# Design review: a minibinder against an HNH domain-containing protein

Target, an HNH domain-containing protein (possibly a single domain of it): MTRKKTLINKIYKKKQDKKCYFCPCNDYDLLDVHRINEGSNGGKYTEFNTVVVCSLCHRKIHSGKIKVFRKYFSTKGWVLHYLDENNVEHFD

Starting binder, 94 residues: SRELVRRFRGIVEEVVRENAGRPMTELEFNGLLRDRMIAEYGDDAADEVFRIVVARNKELVRRDPAFGEITDKEPVRPPNSPEEFLRVYERILQ

Predicted starting complex, target first:
């Protein structure tokens, strides 16, 4: 159940979000679901642990140019805590 | 599910009791809820209930703009204690 539900949620999340979190890219074929805590560290495909990103921004995350820390719930929606390429801190 | 919502309501009430009178921001309060939900019921349960909460809040804001103004004005409505957040969650979890 969990593996199948997680796979379905990943596909659904790309279709629901439709664009990269960090840039205007909205080409579905270029979008990935990034796990904030990596699978090698036990991270799962949950809403709290995922963000939709394009291939370029995904490489920026892996290289450390964009630093993603944690996703929070708020009553208005999900909030991502991260540093952009200029080391500017965001909660948005 | 109704059981998941009931479990979450218990978590909200427990966190409020444990932190009674303690000033905190919405993100701090919701972090306590998330961490407690994960600790007691696991990642998948926590993820599912918060998706329900977000969906219900969106619908409440759509139906009742006054509720939306209450939840949108955190800087001008400084919640000084978890008891104030409880009122918001009681509305969402009905």
């Amino acid at each position: 159940m969990t593996r199948k539900k997680t796979l379905i949620n990943k596909i659904y999340k790309k279709k629901q979000d439709k664009k990269c979190y960090f840039c205007p890219c909205n080409d579905y074929d270029l979008l990935d679901v990034h796990r904030i805590n990596e699978g090698s560290n036990g991270g799962k495909y949950t809403e709290f642990n995922t963000v939709v990103v394009c291939s370029l921004c995904h490489r920026k995350i892996h290289s450390g140019k964009i630093k993603v820390f944690r996703k929070y719930f708020s009553t208005k929606g999900w909030v991502l805590h991260y540093l952009d390429e200029n080391n500017v801190e965001h909660f948005d | 599910s109704r059981e998941l919502v009931r479990r979450f309501r218990g978590i909200v009430e427990e966190v409020v009791r444990e932190n009674a009178g303690r000033p905190m921001t919405e993100l701090e309060f919701n972090g306590l809820l998330r961490d407690r939900m994960i600790a007691e019921y696991g990642d998948d349960a926590a993820d599912e209930v918060f998706r329900i909460v977000v969906a219900r809040n969106k619908e409440l804001v759509r139906r009742d703009p006054a509720f939306g103004e209450i939840t949108d004005k955190e800087p001008v409505r400084p919640p000084n204690s978890p008891e104030e957040f409880l009122r918001v969650y009681e509305r969402i979890l009905q």

The site combined target strand residues R70 to F73, W78, V79 and F91 with loops carrying K44 to F48 and S74 to G77. The binder met it mainly through helices 2 and 3, with additional contacts from helices 4 and 5.

All structures and binding effects described here were computed, and none was measured. Each variant was built on and compared with the reference, meaning the best design up to that point.

## 1. D43L/A46L

Applied to the starting binder, D43L/A46L was predicted to be detrimental to binding. Both positions lay in helix 3, where D43 grazed target K44 and T46, and A46 grazed target F48. The variant could not be placed reliably on the target. Two leucines may have added more hydrophobic bulk than this edge could accommodate.

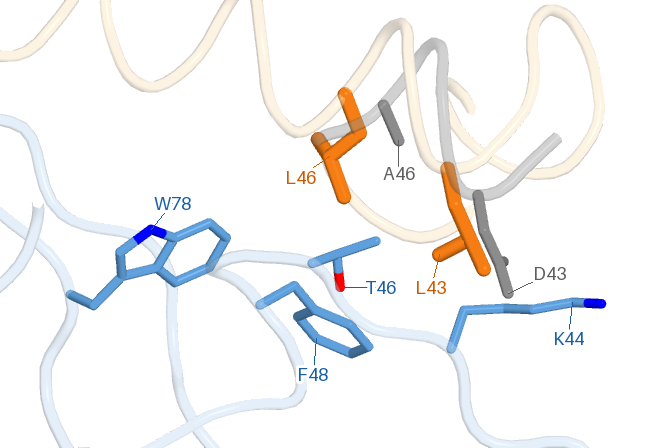
D43L/A46L near target K44, T46, F48 and W78, with old side chains in gray, new ones in orange and target residues in blue. Dashes in these pictures mark polar contacts in a single prediction; the text follows the consensus of the predictions, so the two can differ.

## 2. F50K/D72E

My read on the prediction for F50K/D72E: probably a large loss in affinity. Binder F50, in helix 3, had rested against target F48, F73 and W78, while D72 in helix 4 formed a salt bridge with target K76. No dependable complex emerged. Glutamate preserved the charge at 72, so the likelier culprit was lysine, which brought a charge into an aromatic cluster.

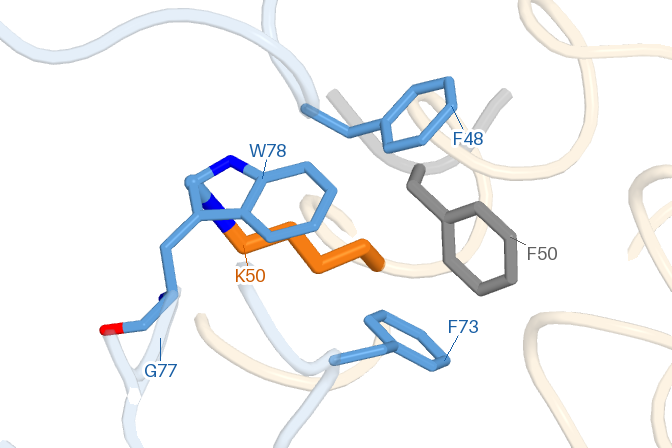
F50K beside target F48, F73 and W78.

## 3. D47Y/F50Y

With D47Y/F50Y, the modelled complex was likely looser than with the reference, and its geometry was uncertain. Binder D47, in helix 3, had lain against target T46 and E47 and hydrogen-bonded to the latter's backbone. Tyrosine there might have been too bulky. At 50 it kept the ring but added a hydroxyl, which is costly to bury without a partner. Either edit could have been responsible.

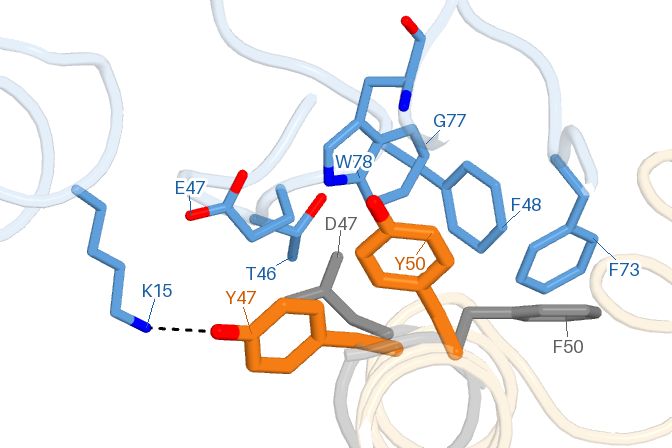
D47Y/F50Y with target T46, E47, F48, F73 and W78.

## 4. F50K/R51I

F50K/R51I was predicted to be strongly detrimental, leaving no trustworthy binding arrangement. Binder R51, in helix 3, had made no consistent contact with the target. A second large setback involving F50K, this time with a different companion, strengthened the inference that the target's aromatic cluster disfavored lysine.

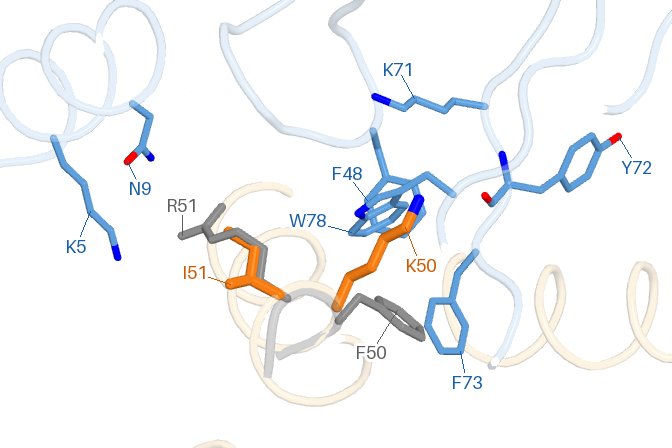
F50K/R51I laid onto the earlier design's pose, near target F48, F73 and W78.

## 5. F50V/K73I

For F50V/K73I, the calculations pointed to a probable loss in affinity, with the binder's placement unresolved. Binder K73, in helix 4, had only brushed target K76. Valine kept position 50 hydrophobic but probably lacked the reach and flat face to span target F48, F73 and W78. Hydrophobicity alone seemed insufficient, though no variant changed F50 by itself.

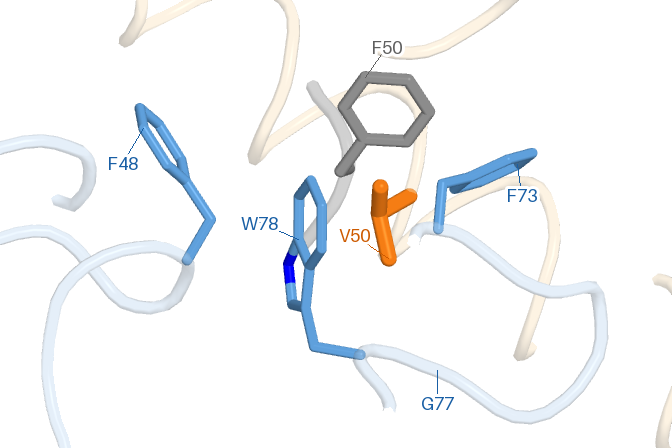
F50V facing target F48, F73 and W78.

## 6. D47L/V76D

The binder bearing D47L/V76D was predicted to form a tighter complex and became the reference. L47 gave up aspartate's backbone hydrogen bond and its contact with target T46, but still touched target E47 and reached F48 and W78. In helix 4, where V76 had made no lasting contact, D76 met target F91.

Binder I38 and D43 also settled against target F48, and V54 against target K76, while binder F50 lost target W78 and Y89 lost target F73. Better coverage of F48 may have helped, but the two edits could not be separated.

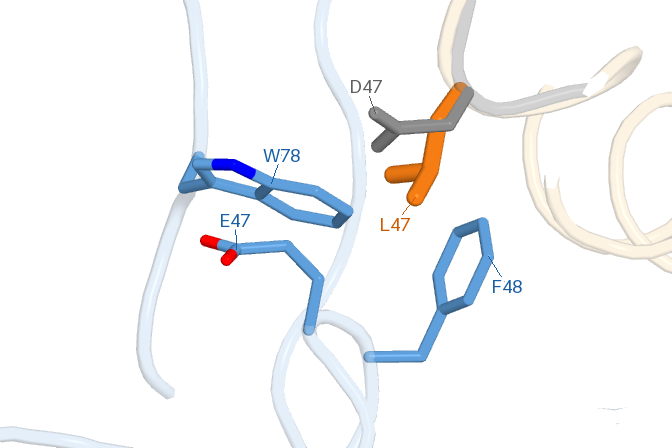
D47L with target E47, F48 and W78, the old binder laid onto the new pose.

## 7. N30F/I92R

Applied to the new reference, N30F/I92R was predicted to harm binding severely. Binder N30, in helix 2, had touched target F73 and hydrogen-bonded to its backbone, while I92 in helix 5 leaned on target T75. Phenylalanine could not supply that bond, and arginine replaced a compact nonpolar contact with a long, charged chain. Both were plausible causes, but there was no reliable model to distinguish them.

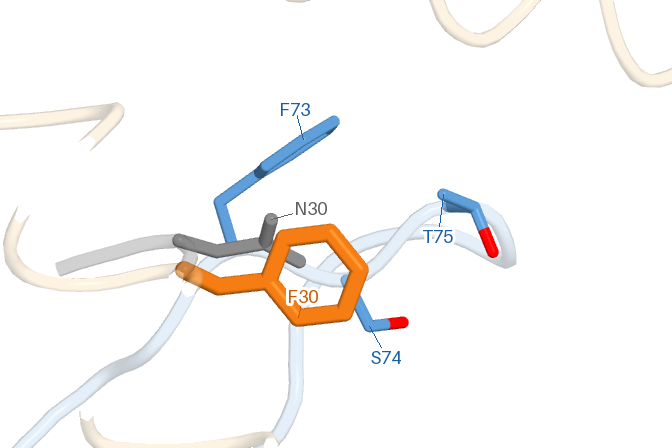
N30F laid onto the earlier design's pose, beside target F73, S74 and T75.

## 8. D43K/V53L

The computed verdict on D43K/V53L was probably a steep drop in affinity, with no well-defined complex. In helix 3, D43 had contacted target K5 and F48, and V53 had contacted target F73 and T75. Lysine at 43 may have been repelled by target K5, while leucine changed the branching of the side chain against F73. Both replacements of D43, leucine and lysine, had now appeared in weaker predictions.

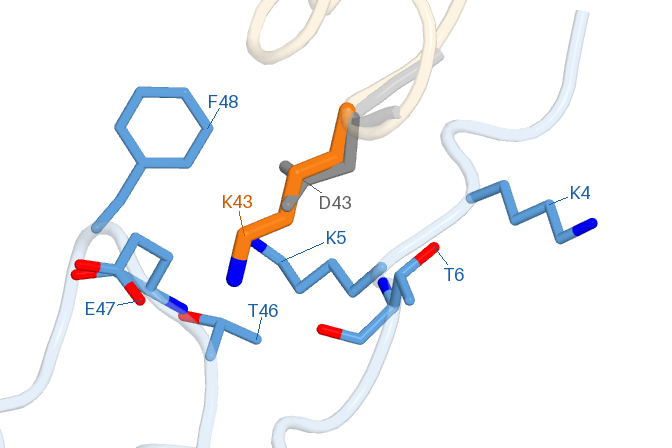
D43K laid onto the earlier design's pose, near target K4, K5, T6 and F48.

## 9. I38Q/D44S

The complex with I38Q/D44S was expected to be looser than with the reference. Binder I38, in helix 2, had covered target F48, and D44 in helix 3 had hydrogen-bonded to target T6. Neither replacement kept a stable contact, and the binder adopted a different pose. Glutamine was plausibly too polar for the F48 ring, and serine too short to reach T6.

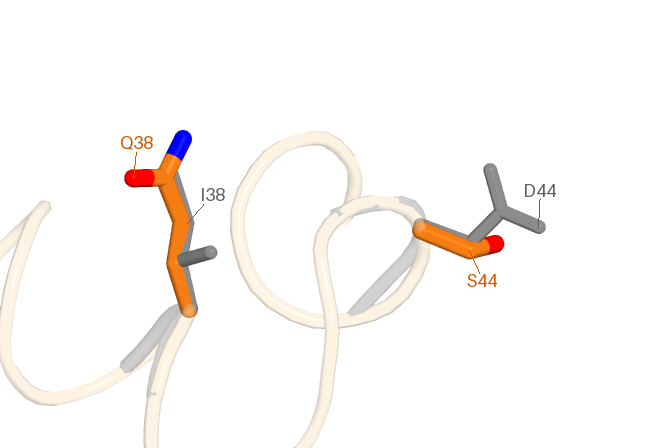
I38Q/D44S with the old binder laid onto the new pose and no target residue close enough to draw.

## 10. R34Q/V54M

R34Q/V54M was predicted to benefit binding, and both edits were carried forward. In helix 2, R34 had touched target F48 but placed a positive charge near target R70. Q34 kept the F48 contact, removed that like-charge pairing and hydrogen-bonded to the backbone of target K71 and F73. A neutral amide suits a strand edge because it can both donate and accept hydrogen bonds.

In helix 3, the longer M54 retained target F73 and G77 and exchanged K76 for W78. Binder E26 gained a salt bridge with target K76, and Y89 regained target F73, though N30 lost its backbone bond. Either edit could have driven the gain.

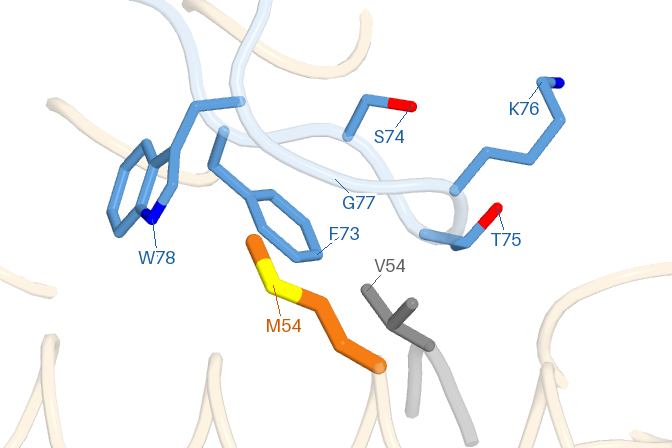
V54M against target F73, K76, G77 and W78.

## 11. L27F/D44Y

My read on the L27F/D44Y model: probably a loss in affinity. Binder L27, in helix 2, had fitted against target Y72, V79 and F91, but the larger phenylalanine held only V79 and F91. Binder D44 had hydrogen-bonded to the backbone of target K5 and T6 and to the T6 side chain. Tyrosine sustained none of this, suggesting that a short carboxylate suited the spot.

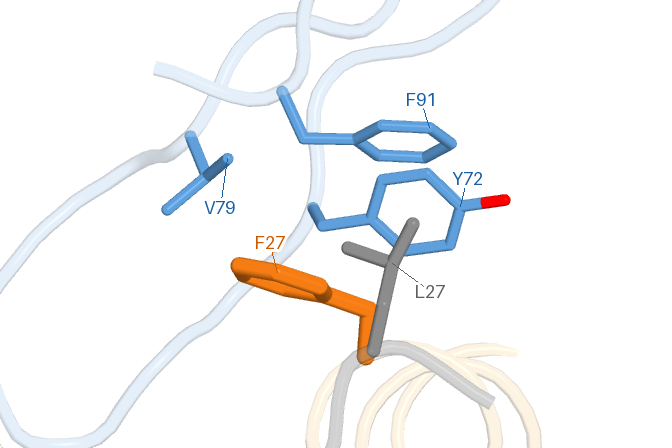
L27F beside target Y72, V79 and F91.

## 12. Q34Y/D44E

With Q34Y/D44E, the predicted complex was likely much looser than with the reference. Y34 touched target F73 but gave up F48 and glutamine's backbone bonds. E44 kept its charge yet only skimmed target T6, suggesting that length mattered too.

Binder D43 picked up hydrogen bonds to target T6, and F50 reached target G77. That apparently did not compensate: F50 left target F48, and the salt bridges from binder E26 to target K76 and from binder R51 to target E47 disappeared.

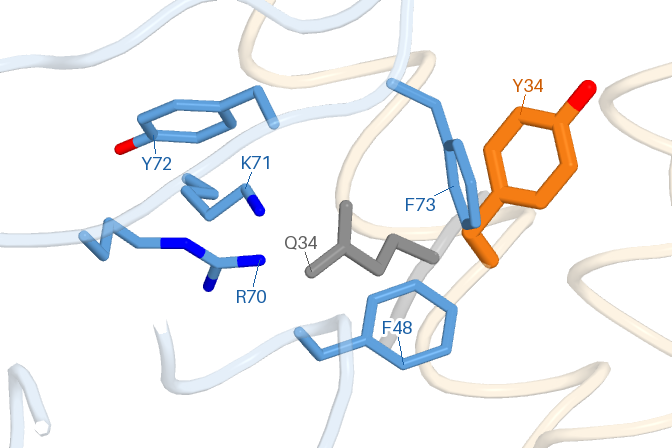
Q34Y among target F48, R70, K71, Y72 and F73.

## 13. G31D/I92P

G31D/I92P was predicted to be highly detrimental to binding. Binder G31, in helix 2, had made only glancing contact with target R70 and Y72, and D31 formed a salt bridge with R70. However, P92 lost target T75, and proline may have distorted the end of helix 5.

The pose shifted. Binder D43 gained target T46 and L47 gained target F73, but N30 and V53 both left F73, and E26 lost its bridge to target K76. A new salt bridge was thus no guarantee of a better prediction.

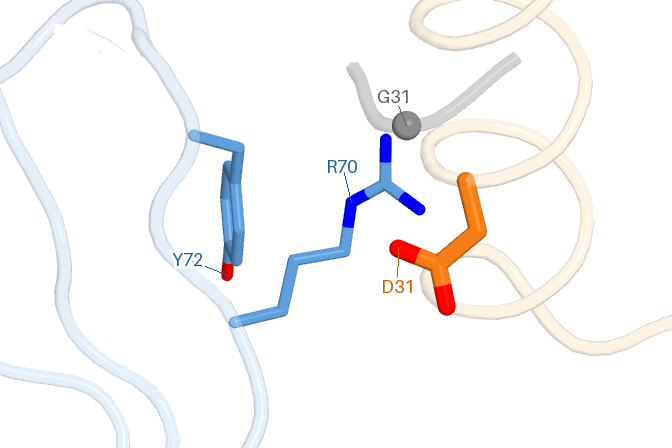
G31D next to target R70 and Y72.

## 14. L47E/V53I

The prediction for L47E/V53I was a probable gain in affinity, making it the reference. Binder E47 lost target W78 but kept F48, and it recovered the T46 contact and the bond to target E47's backbone that aspartate had made. Its longer chain may have combined leucine's packing with aspartate's hydrogen bonding, despite the like charge of target E47 nearby.

I53, branched close to the backbone like valine, kept target F73 but lost T75. Binder Q34 gained a hydrogen bond to target R70, F50 traded target F48 for W78, M54 reached target T75, and D76 left target F91. Neither edit could be credited alone.

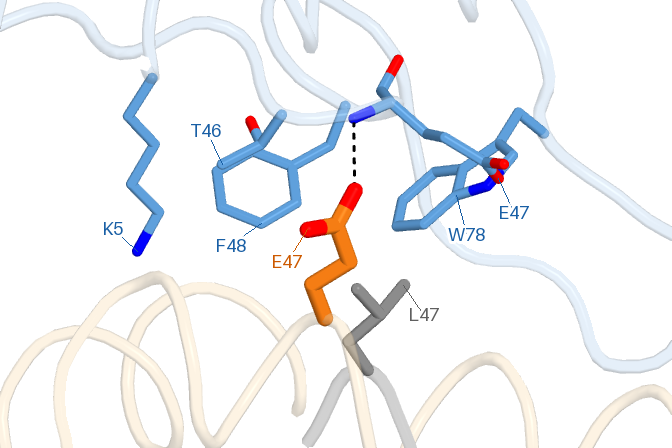
L47E with target T46, E47, F48 and W78.

## 15. I38V/D72G

The modelled complex with I38V/D72G was likely no different in strength from the reference, which was retained. V38 still rested on target F48, so a smaller hydrophobe seemed adequate. Binder D72 by now only grazed target K76, and glycine made similarly faint contact with target S74 and K76.

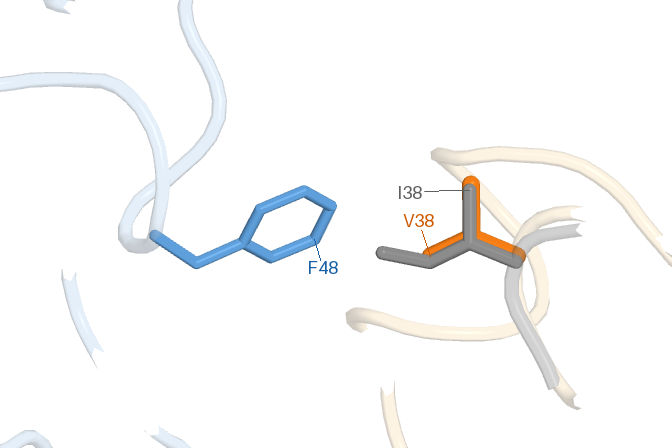
V38, from the edit I38V, against target F48.

## 16. E26A/D72E

E26A/D72E was predicted to be neutral for binding and was not carried forward. Alanine at 26, in helix 2, removed the salt bridge to target K76, while E72 stayed as marginal to K76 as aspartate had been. The bridge therefore looked dispensable, perhaps because exposed charges are well solvated anyway. The result also supported F50K as the main problem in variant 2.

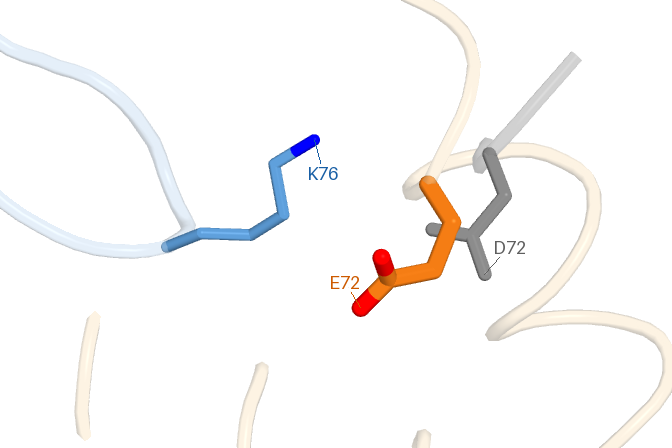
D72E near target K76.

## 17. F8N/Q34R

My read on the calculations for F8N/Q34R: probably a major loss in affinity, with no convincing placement of the binder. Q34 had touched target Y72 and F73 and hydrogen-bonded to R70 and the K71 and F73 backbone. Arginine presumably disrupted these bonds and revived the repulsion with R70. However, earlier references had accommodated R34, so F8N may have contributed. Binder F8, in helix 1, scarcely reached target F73, but a polar replacement could have destabilized the binder's fold.

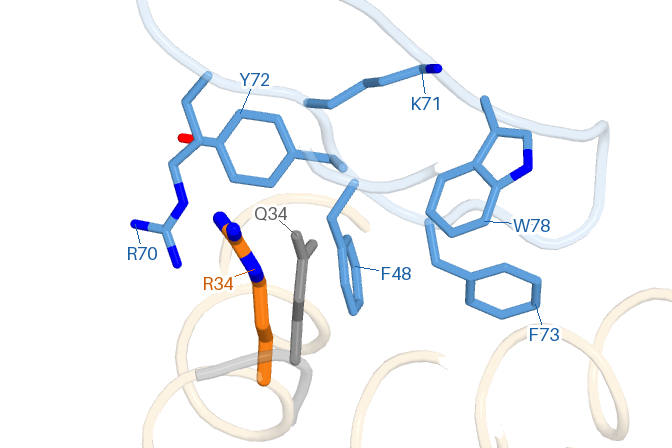
Q34R beside target F48, R70, K71, Y72 and F73.

## The resulting design

The best design was variant 14: SRELVRRFRGIVEEVVRENAGRPMTELEFNGLLQDRMIAEYGDDAAEEVFRIIMARNKELVRRDPAFGEITDKEPDRPPNSPEEFLRVYERILQ

It differed from the start by R34Q/D47E/V53I/V54M/V76D. Its predicted binding was far better, and its interface was modelled with confidence.

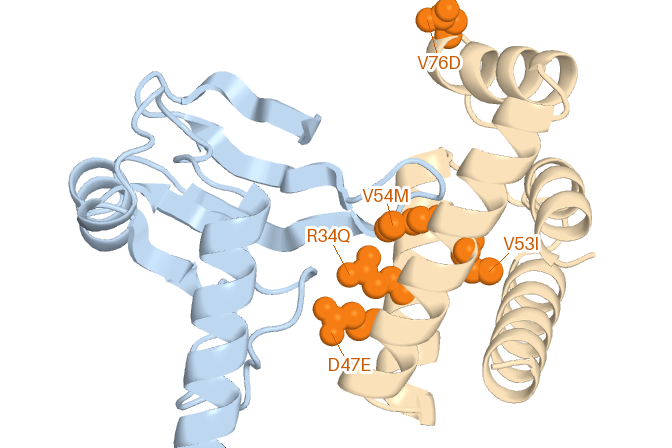
The whole final complex, with the target in pale blue, the binder in pale orange and side chains that differ from the start as orange spheres.

## What this target wanted

Because edits always came in pairs, these preferences are inferences. The predictions favored nonpolar coverage of target F48, F73 and W78: phenylalanine at binder 50, methionine at 54, isoleucine or valine at 53, and either of those at 38. They also favored leucine at 27 against target Y72, V79 and F91, and isoleucine at 92 against target T75. Binder Y89 and N57 contacted T75 too, but were never varied.

Among polar contacts, the predictions favored side chains that could reach the target's backbone, notably glutamine at binder 34 for target K71 and F73, and glutamate at 47 for target E47. Asparagine at 30 and aspartate at 43 and 44 were best left alone, although D44 was not among the final design's main contacts. Charge pairing from binder 26 or 72 to target K76 appeared optional.

The substitutions to avoid, on these predictions, were lysine, tyrosine or valine at binder 50, arginine or tyrosine at 34, lysine at 43, glutamine at 38, and arginine or proline at 92. Every variant that introduced a new aromatic side chain was predicted to bind less well, so matching the size and hydrogen bonding of each spot appeared to matter more than adding bulk.